Q: The target is a bacterial hemerythrin-like domain-containing protein: MNIFEALRISHVTQRALADNLILTQGDTAERASIFRSLRLELAAHAAAEERFFYVPLIAHDITQQPSRHGIAEHHQMDKLVEALQATDPRSPAWLAAARALHHKIHHHLEDEERSVFQLAGKVLGEDEKLSLARDYEGEFVTQRLKD
The starting nanobody, numbered sequentially like the target, is: QVQLVESGGGLVQPGGSLRLSCVASGFTRNESFVGLYGWFRQAPGKEREGLSRIHALNPSATSYSDSVKGRFTISRDNAKNTVYLQMNSLKPEDTAVYYCARAPFWFVFAEAYDYWGQGTQVTVSS

Structure prediction before any mutation:
Amino acid sequence: MNIFEALRISHVTQRALADNLILTQGDTAERASIFRSLRLELAAHAAAEERFFYVPLIAHDITQQPSRHGIAEHHQMDKLVEALQATDPRSPAWLAAARALHHKIHHHLEDEERSVFQLAGKVLGEDEKLSLARDYEGEFVTQRLKD
Amino acid sequence: QVQLVESGGGLVQPGGSLRLSCVASGFTRNESFVGLYGWFRQAPGKEREGLSRIHALNPSATSYSDSVKGRFTISRDNAKNTVYLQMNSLKPEDTAVYYCARAPFWFVFAEAYDYWGQGTQVTVSS
Repeated sequence: MNIFEALRISHVTQRALADNLILTQGDTAERASIFRSLRLELAAHAAAEERFFYVPLIAHDITQQPSRHGIAEHHQMDKLVEALQATDPRSPAWLAAARALHHKIHHHLEDEERSVFQLAGKVLGEDEKLSLARDYEGEFVTQRLKD
Repeated sequence: QVQLVESGGGLVQPGGSLRLSCVASGFTRNESFVGLYGWFRQAPGKEREGLSRIHALNPSATSYSDSVKGRFTISRDNAKNTVYLQMNSLKPEDTAVYYCARAPFWFVFAEAYDYWGQGTQVTVSS
């Protein structure tokens, strides 16, 4: 498994959780459970991806700016998660905030898979792709265990 | 109660095929949106080997070990809560107990699998 395959596994989970989150209605156990799972997935993925994908890529001219942009998008998603956490789940404002997060997740993942992965494939060695995958997955597990 | 129940094992000749089934029940709705199913095997005196895995929601998200890639196919039917392992071109070294397992989120480590079936025996012999 290389780093791109490892990242796509989390991307599948993020899309599925985000899609199902905006289909929930009201202050329910289901909504709370899906949001908790999405929040934990996003946090673990972002930390592991920044450390073992974006940081290595900053060292290369063609991936430096795409990687900085991706990190900035993770920060924007963090703020959207915080806003959603602070919103009454019974309020119509909750679903509006959830839709904003959903849109940002899909935009970030699509942009990354279409462009950043292609550029990263040109600058990362084959053995490096394998070692980064192992490091990403180890960091992902470490982050999930903190919660 | 969460349960995974394997079936479809048995005796088969080398070069033959088997299809294993794993019926899953008792998962919460959140557990249905996240994680993965995996197939493992363990031959006597050997460590348990991961063979294949499939995402709980997306049947196109799959991976395979090198030992079975091209011969084994993982699939799932969400309506039946069933995961399959189609095993083709079977060899004597495929003889083992085969286990279905579930993890609550996507990992590569065997320790992440927290639900296991009881296993089904596959014997490849002439």

A: All structures and binding effects discussed here are computed predictions, not measurements.

Q: What does p.Phe105Trp do in the binder's CDR3?

A: The starting design has no reliable pose, so Phe105's contacts are unknown. The variant ranks lower and is dropped. It cannot be placed reliably either, leaving no structural explanation.

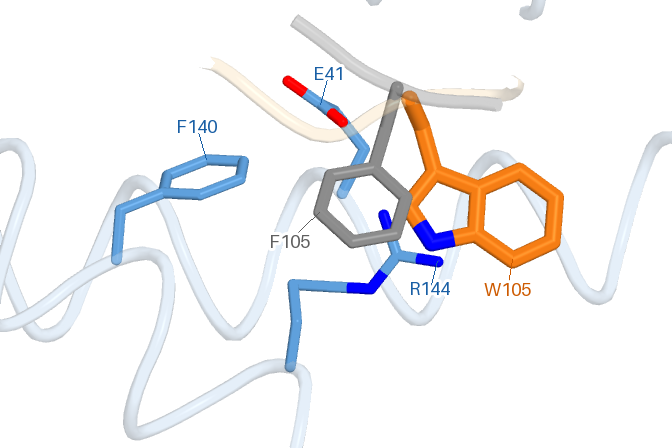
Binder swap p.Phe105Trp, with the old side chain gray, the new one orange, and target Glu41, Phe140 and Arg144 blue. Dashes in these pictures mark polar contacts in a single prediction; the discussion ignores those that don't recur across predictions.

Q: And p.Ala61Tyr, in CDR2?

A: Ala61's contacts are likewise unknown. Predicted binding is improved, and this variant becomes the parent. Tyr61 rests against Ile9 and Val12 on a target helix, suggesting that its ring covers a hydrophobic patch beyond alanine's reach.

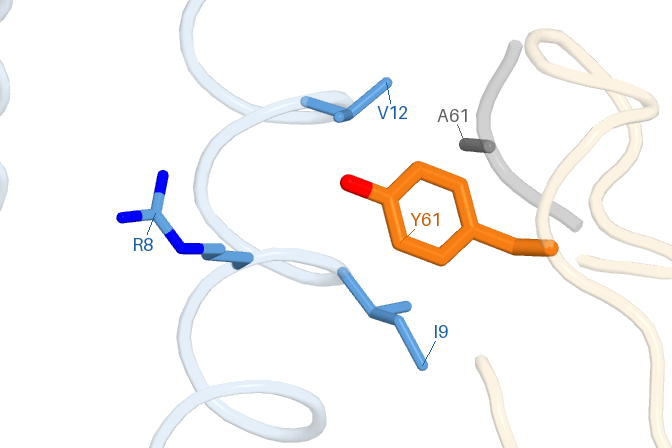
Binder swap p.Ala61Tyr with target Arg8, Ile9 and Val12.

Q: What about p.Arg53Lys, also in CDR2?

A: Arg53 forms a salt bridge with target Glu137. Predicted binding is essentially unchanged, so the parent stays. Lys53 finds no lasting partner, while binder Phe107 gains contact with target Ile9. Either the bridge contributes little or that gain offsets its loss.

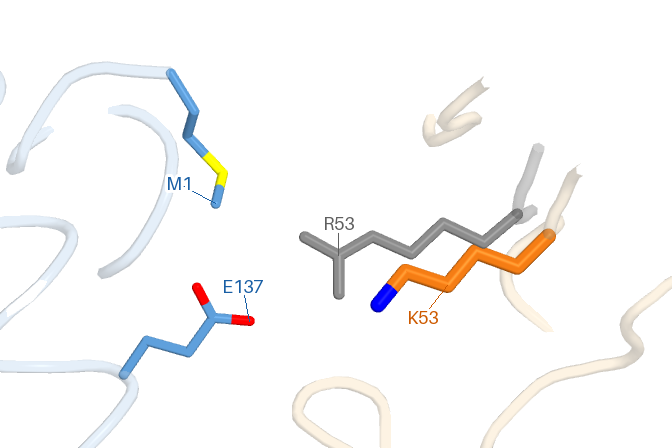
Binder swap p.Arg53Lys with target Met1 and Glu137.

Q: How does p.Phe33Leu fare in CDR1?

A: Phe33 only grazes target Asn20. The variant is predicted to bind more tightly and becomes the parent. Leu33 nestles against target Leu17 and Asn20. Binder Arg29 and Leu57 gain packing with target Glu30 and Val12, respectively, and binder Asn30 trades its hydrogen bond to target Ser33 for packing. Branched leucine probably fits this helical surface better than a flat ring.

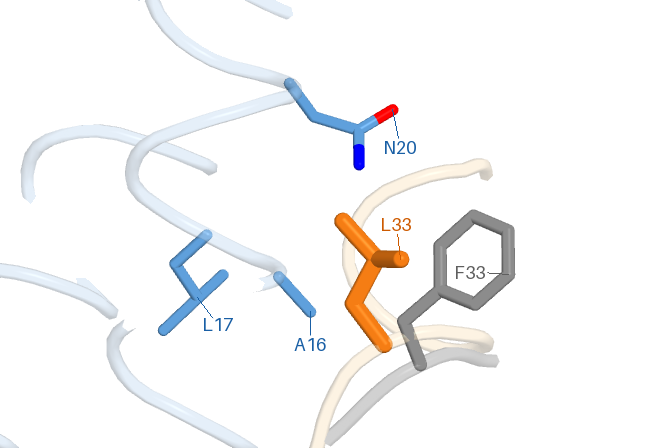
Binder swap p.Phe33Leu with target Ala16, Leu17 and Asn20.

Q: What happens with p.Phe105Glu?

A: In this parent, Phe105 lies against target Phe140, Val141 and Arg144. Predicted affinity decreases sharply, and the swap is dropped. The binder no longer has a dependable pose. Although glutamate could in principle pair with Arg144, it probably cannot replace a ring against the hydrophobic Phe140 and Val141.

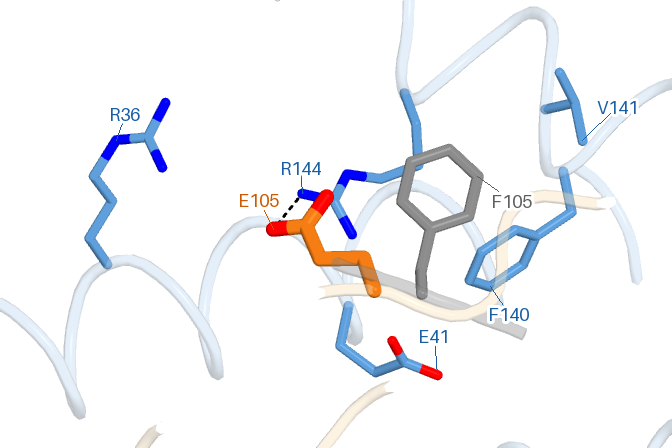
Binder swap p.Phe105Glu with target residues including Phe140, Val141 and Arg144.

Q: And p.Pro104Tyr + p.Phe105Trp, side by side in CDR3?

A: Pro104 brushes target Arg144, beside the patch Phe105 covers. This variant ranks far lower, so the parent stands. Tyr104 makes no consistent contact, and Trp105 keeps target Phe140 and Arg144 but exchanges Val141 for Leu40 and Glu41. Binder Leu57 also loses target Val12. The larger ring may fit poorly, or losing proline may loosen the loop; the pair does not separate these effects.

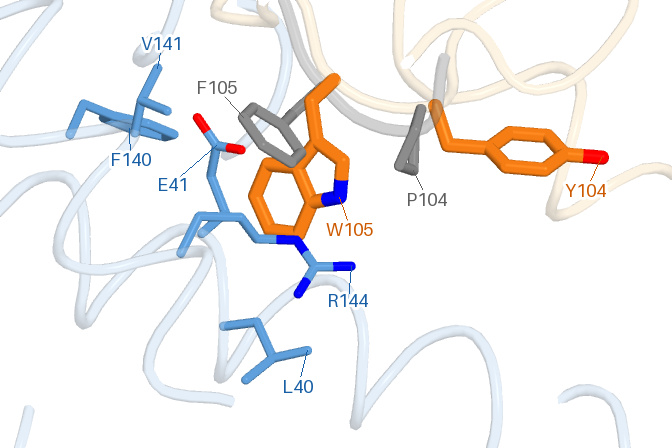
Binder swaps p.Pro104Tyr + p.Phe105Trp with target Leu40, Glu41, Phe140, Val141 and Arg144.

Q: What comes of p.Arg29Ser + p.Leu33Thr in CDR1?

A: Arg29 hydrogen-bonds to target Asn20 and lies against Glu30, forming a salt bridge, while Leu33 covers target Leu17 and Asn20. Predicted binding is greatly reduced, and neither swap is kept. Ser29 hardly reaches Glu30, and Thr33 hydrogen-bonds to Asn20 but gives up Leu17. Binder Asn30 and Leu57 lose packing too. The missing charge pair and the lost hydrophobic cover may both matter.

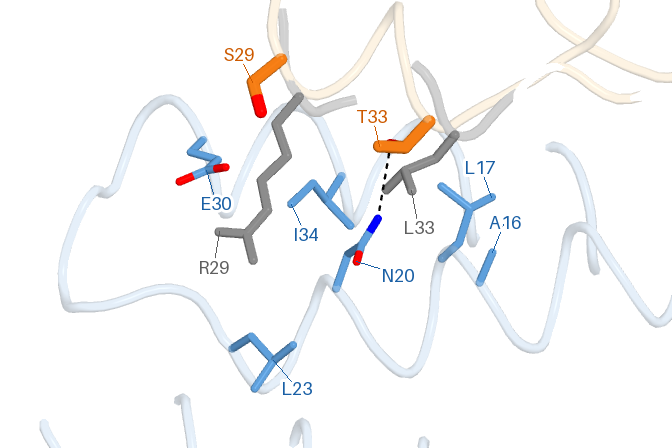
Binder swaps p.Arg29Ser + p.Leu33Thr with target residues including Leu17, Asn20 and Glu30.

Q: What about p.Val34Phe + p.Phe107Lys?

A: Val34 in CDR1 contacts target Leu17, and Phe107 in CDR3 spans target Ala6, Ile9, Tyr136, Glu137 and Phe140. The pair is computed to be strongly unfavorable and is discarded. Phe34 keeps Leu17 and adds target Ser37, whereas Lys107 meets only target Val141. Binder Arg29, Leu57 and Phe109 all lose packing. Crowding at 34 or a charge near hydrophobic surface at 107 could be responsible.

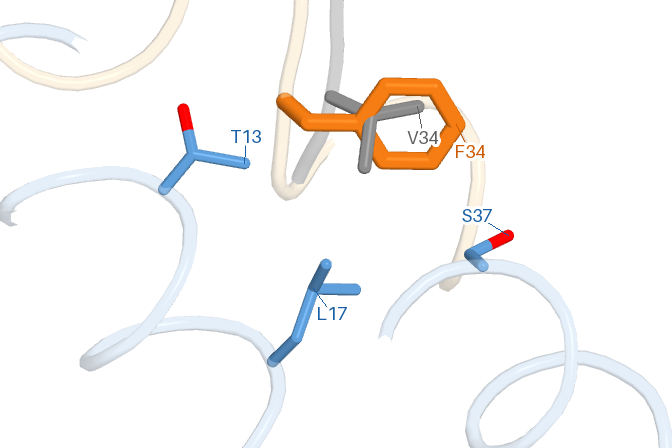
Binder swap p.Val34Phe with target Thr13, Leu17 and Ser37.

Q: How does p.His55Asn compare, in CDR2?

A: His55 sits against target Val12 and hydrogen-bonds to Thr13. The variant is predicted to bind much more weakly, so histidine stays. Asn55 merely skims target Ile9. Asparagine can form hydrogen bonds, but it seems too small here to supply either histidine's bond or its packing.

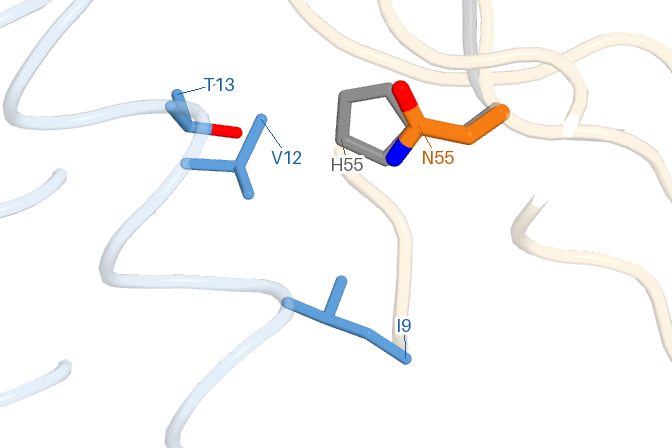
Binder swap p.His55Asn with target Ile9, Val12 and Thr13.

Q: And p.Phe107Thr?

A: Phe107 touches target Ala6, Ile9, Tyr136, Glu137 and Phe140. Predicted affinity increases, making this the new parent. Thr107 has only a glancing contact with target Val141, so the contacts do not explain the gain. The ring may have carried a cost in strain, but that is conjecture.

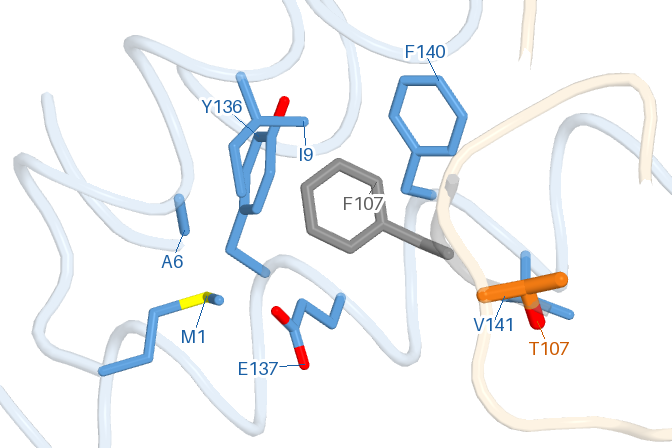
Binder swap p.Phe107Thr with target residues including Ala6, Ile9, Tyr136, Glu137, Phe140 and Val141.

Q: What does p.Asn58Asp + p.Phe109Leu do?

A: Asn58 in CDR2 lightly touches target Val12, and Phe109 in CDR3 leans on target Val141. The variant ranks higher, and both swaps carry forward. Asp58 settles against Val12, while Leu109 just brushes target Val141 and Leu145. Binder His55 gains a hydrogen bond to the backbone of target Ile9. CDR2 may be better seated, though neither swap can be credited alone.

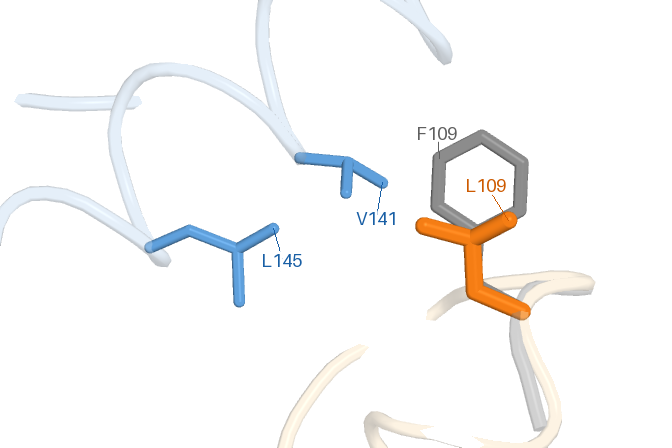
Binder swap p.Phe109Leu with target Val141 and Leu145.

Q: What is the effect of p.Leu33Ala?

A: Leu33 rests on target Leu17 and Asn20. Predicted binding is reduced, and the parent keeps leucine. Ala33 makes only faint contact with target Thr13, Ala16, Leu17 and Asn20. Binder Val34 picks up target Thr13, but binder Arg29, Asn30 and His55 each lose some packing. A methyl group appears too small to fill leucine's place.

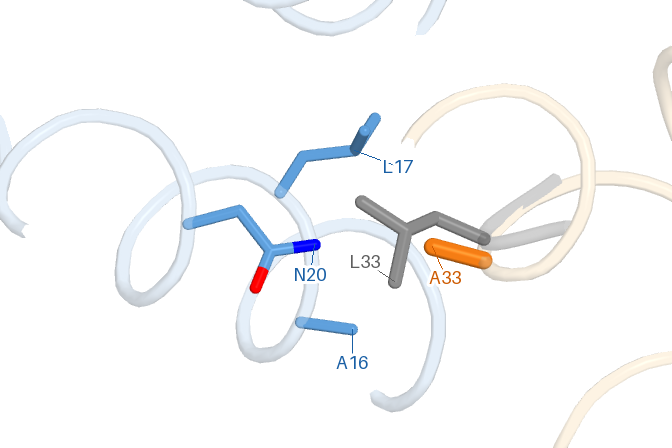
Binder swap p.Leu33Ala with target Ala16, Leu17 and Asn20.

Q: And p.His55Phe?

A: His55 now lies against target Ile9 and Val12, hydrogen-bonding to Thr13 and the Ile9 backbone. The swap is computed to be unfavorable and is not kept. Phe55 preserves the packing but makes neither bond, and binder Leu33 loses target Leu17. Taken with the asparagine variant, this suggests the site prefers a ring that also has polar atoms.

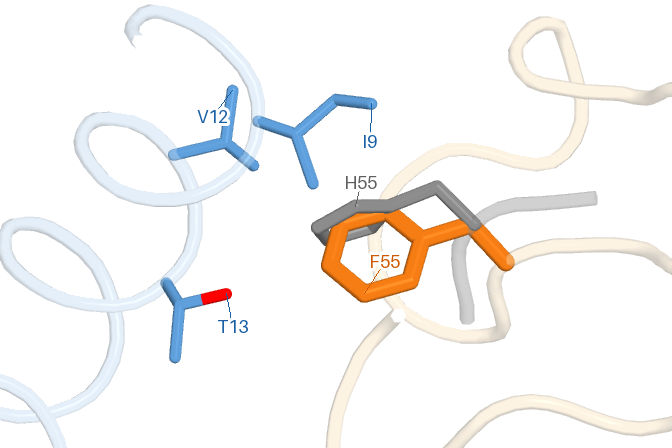
Binder swap p.His55Phe with target Ile9, Val12 and Thr13.

Q: How does p.Phe105Tyr + p.Val108Trp fare in CDR3?

A: Phe105 covers target Phe140, Val141 and Arg144, while Val108 grazes target Glu137. Predicted binding is improved, and the variant becomes the parent. Tyr105 keeps the same partners, Trp108 still only skims Glu137, and binder Leu109 now sits against target Leu145. Tyrosine plausibly preserves phenylalanine's fit, but the gain could come from either swap or both.

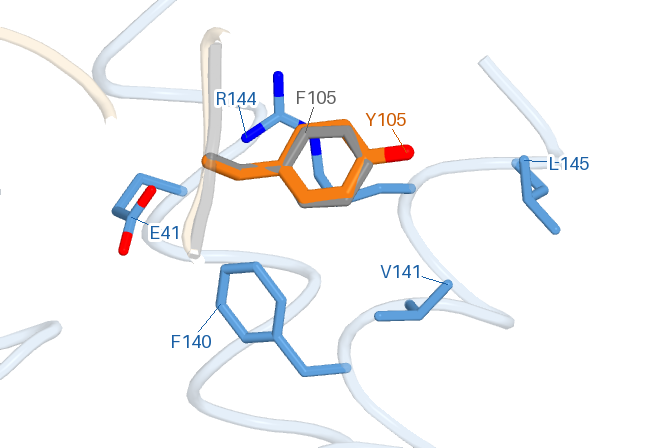
Binder swap p.Phe105Tyr with target Glu41, Phe140, Val141, Arg144 and Leu145.

Q: What about p.Leu33His + p.Arg53Trp?

A: Leu33 contacts target Leu17 and Asn20, and Arg53 pairs with target Glu137. Predicted affinity decreases steeply, so the parent stays. His33 hydrogen-bonds to Asn20 but leaves Leu17, and Trp53 trades the salt bridge for contact with target Met1 and Ile9. Binder Tyr61 and Trp106 gain packing, while binder Arg29 and Asn30 lose some and His55 loses its backbone bond. The polar residue at 33 echoes the threonine variant, though bulk at 53 may also disturb CDR2.

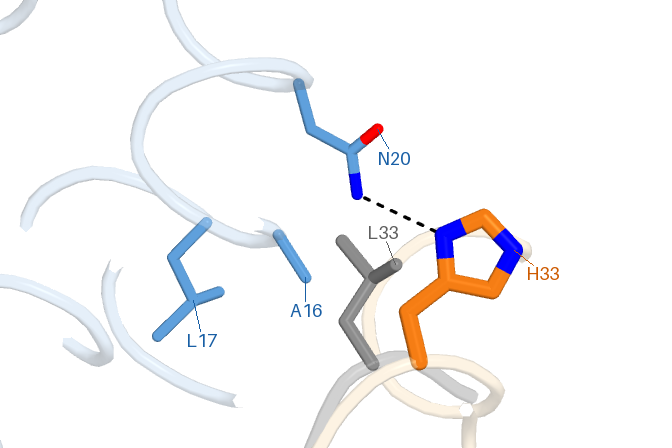
Binder swap p.Leu33His with target Ala16, Leu17 and Asn20.

Q: Which design ranks highest overall?

A: It carries p.Phe33Leu + p.Asn58Asp + p.Ala61Tyr + p.Phe105Tyr + p.Phe107Thr + p.Val108Trp + p.Phe109Leu. It ranks far higher than the start and has a confidently predicted interface.

Its sequence is: QVQLVESGGGLVQPGGSLRLSCVASGFTRNESLVGLYGWFRQAPGKEREGLSRIHALDPSYTSYSDSVKGRFTISRDNAKNTVYLQMNSLKPEDTAVYYCARAPYWTWLAEAYDYWGQGTQVTVSS

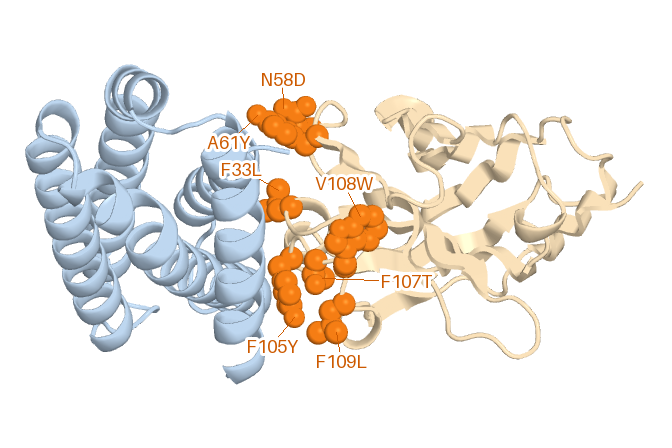
The final complex, with the target pale blue, the binder pale orange and side chains that differ from the start as orange spheres.

Q: What does this target want from a binder?

A: The predictions favor side chains sized to fit the hydrophobic patches on its helices, supported by polar contacts. In CDR1, that means leucine at 33 against target Leu17 and Asn20, alongside binder Val34 and Arg29, whose individual roles are untested. In CDR2, they favor tyrosine at 61 over target Arg8 and Ile9, and histidine at 55 to combine packing with hydrogen bonds to target Thr13 and the Ile9 backbone. In CDR3, they favor phenylalanine or tyrosine at 105 against target Phe140, Val141 and Arg144, and threonine over phenylalanine at 107.

They disfavor glutamate or tryptophan at 105, asparagine or phenylalanine at 55, and alanine or phenylalanine at 33. Polar residues at 33 are also suspect, though they appear only in paired swaps. Contacts alone are an imperfect guide: the salt bridge from binder Arg53 can go with little predicted effect, and the design ranks higher when position 107 touches less of the target.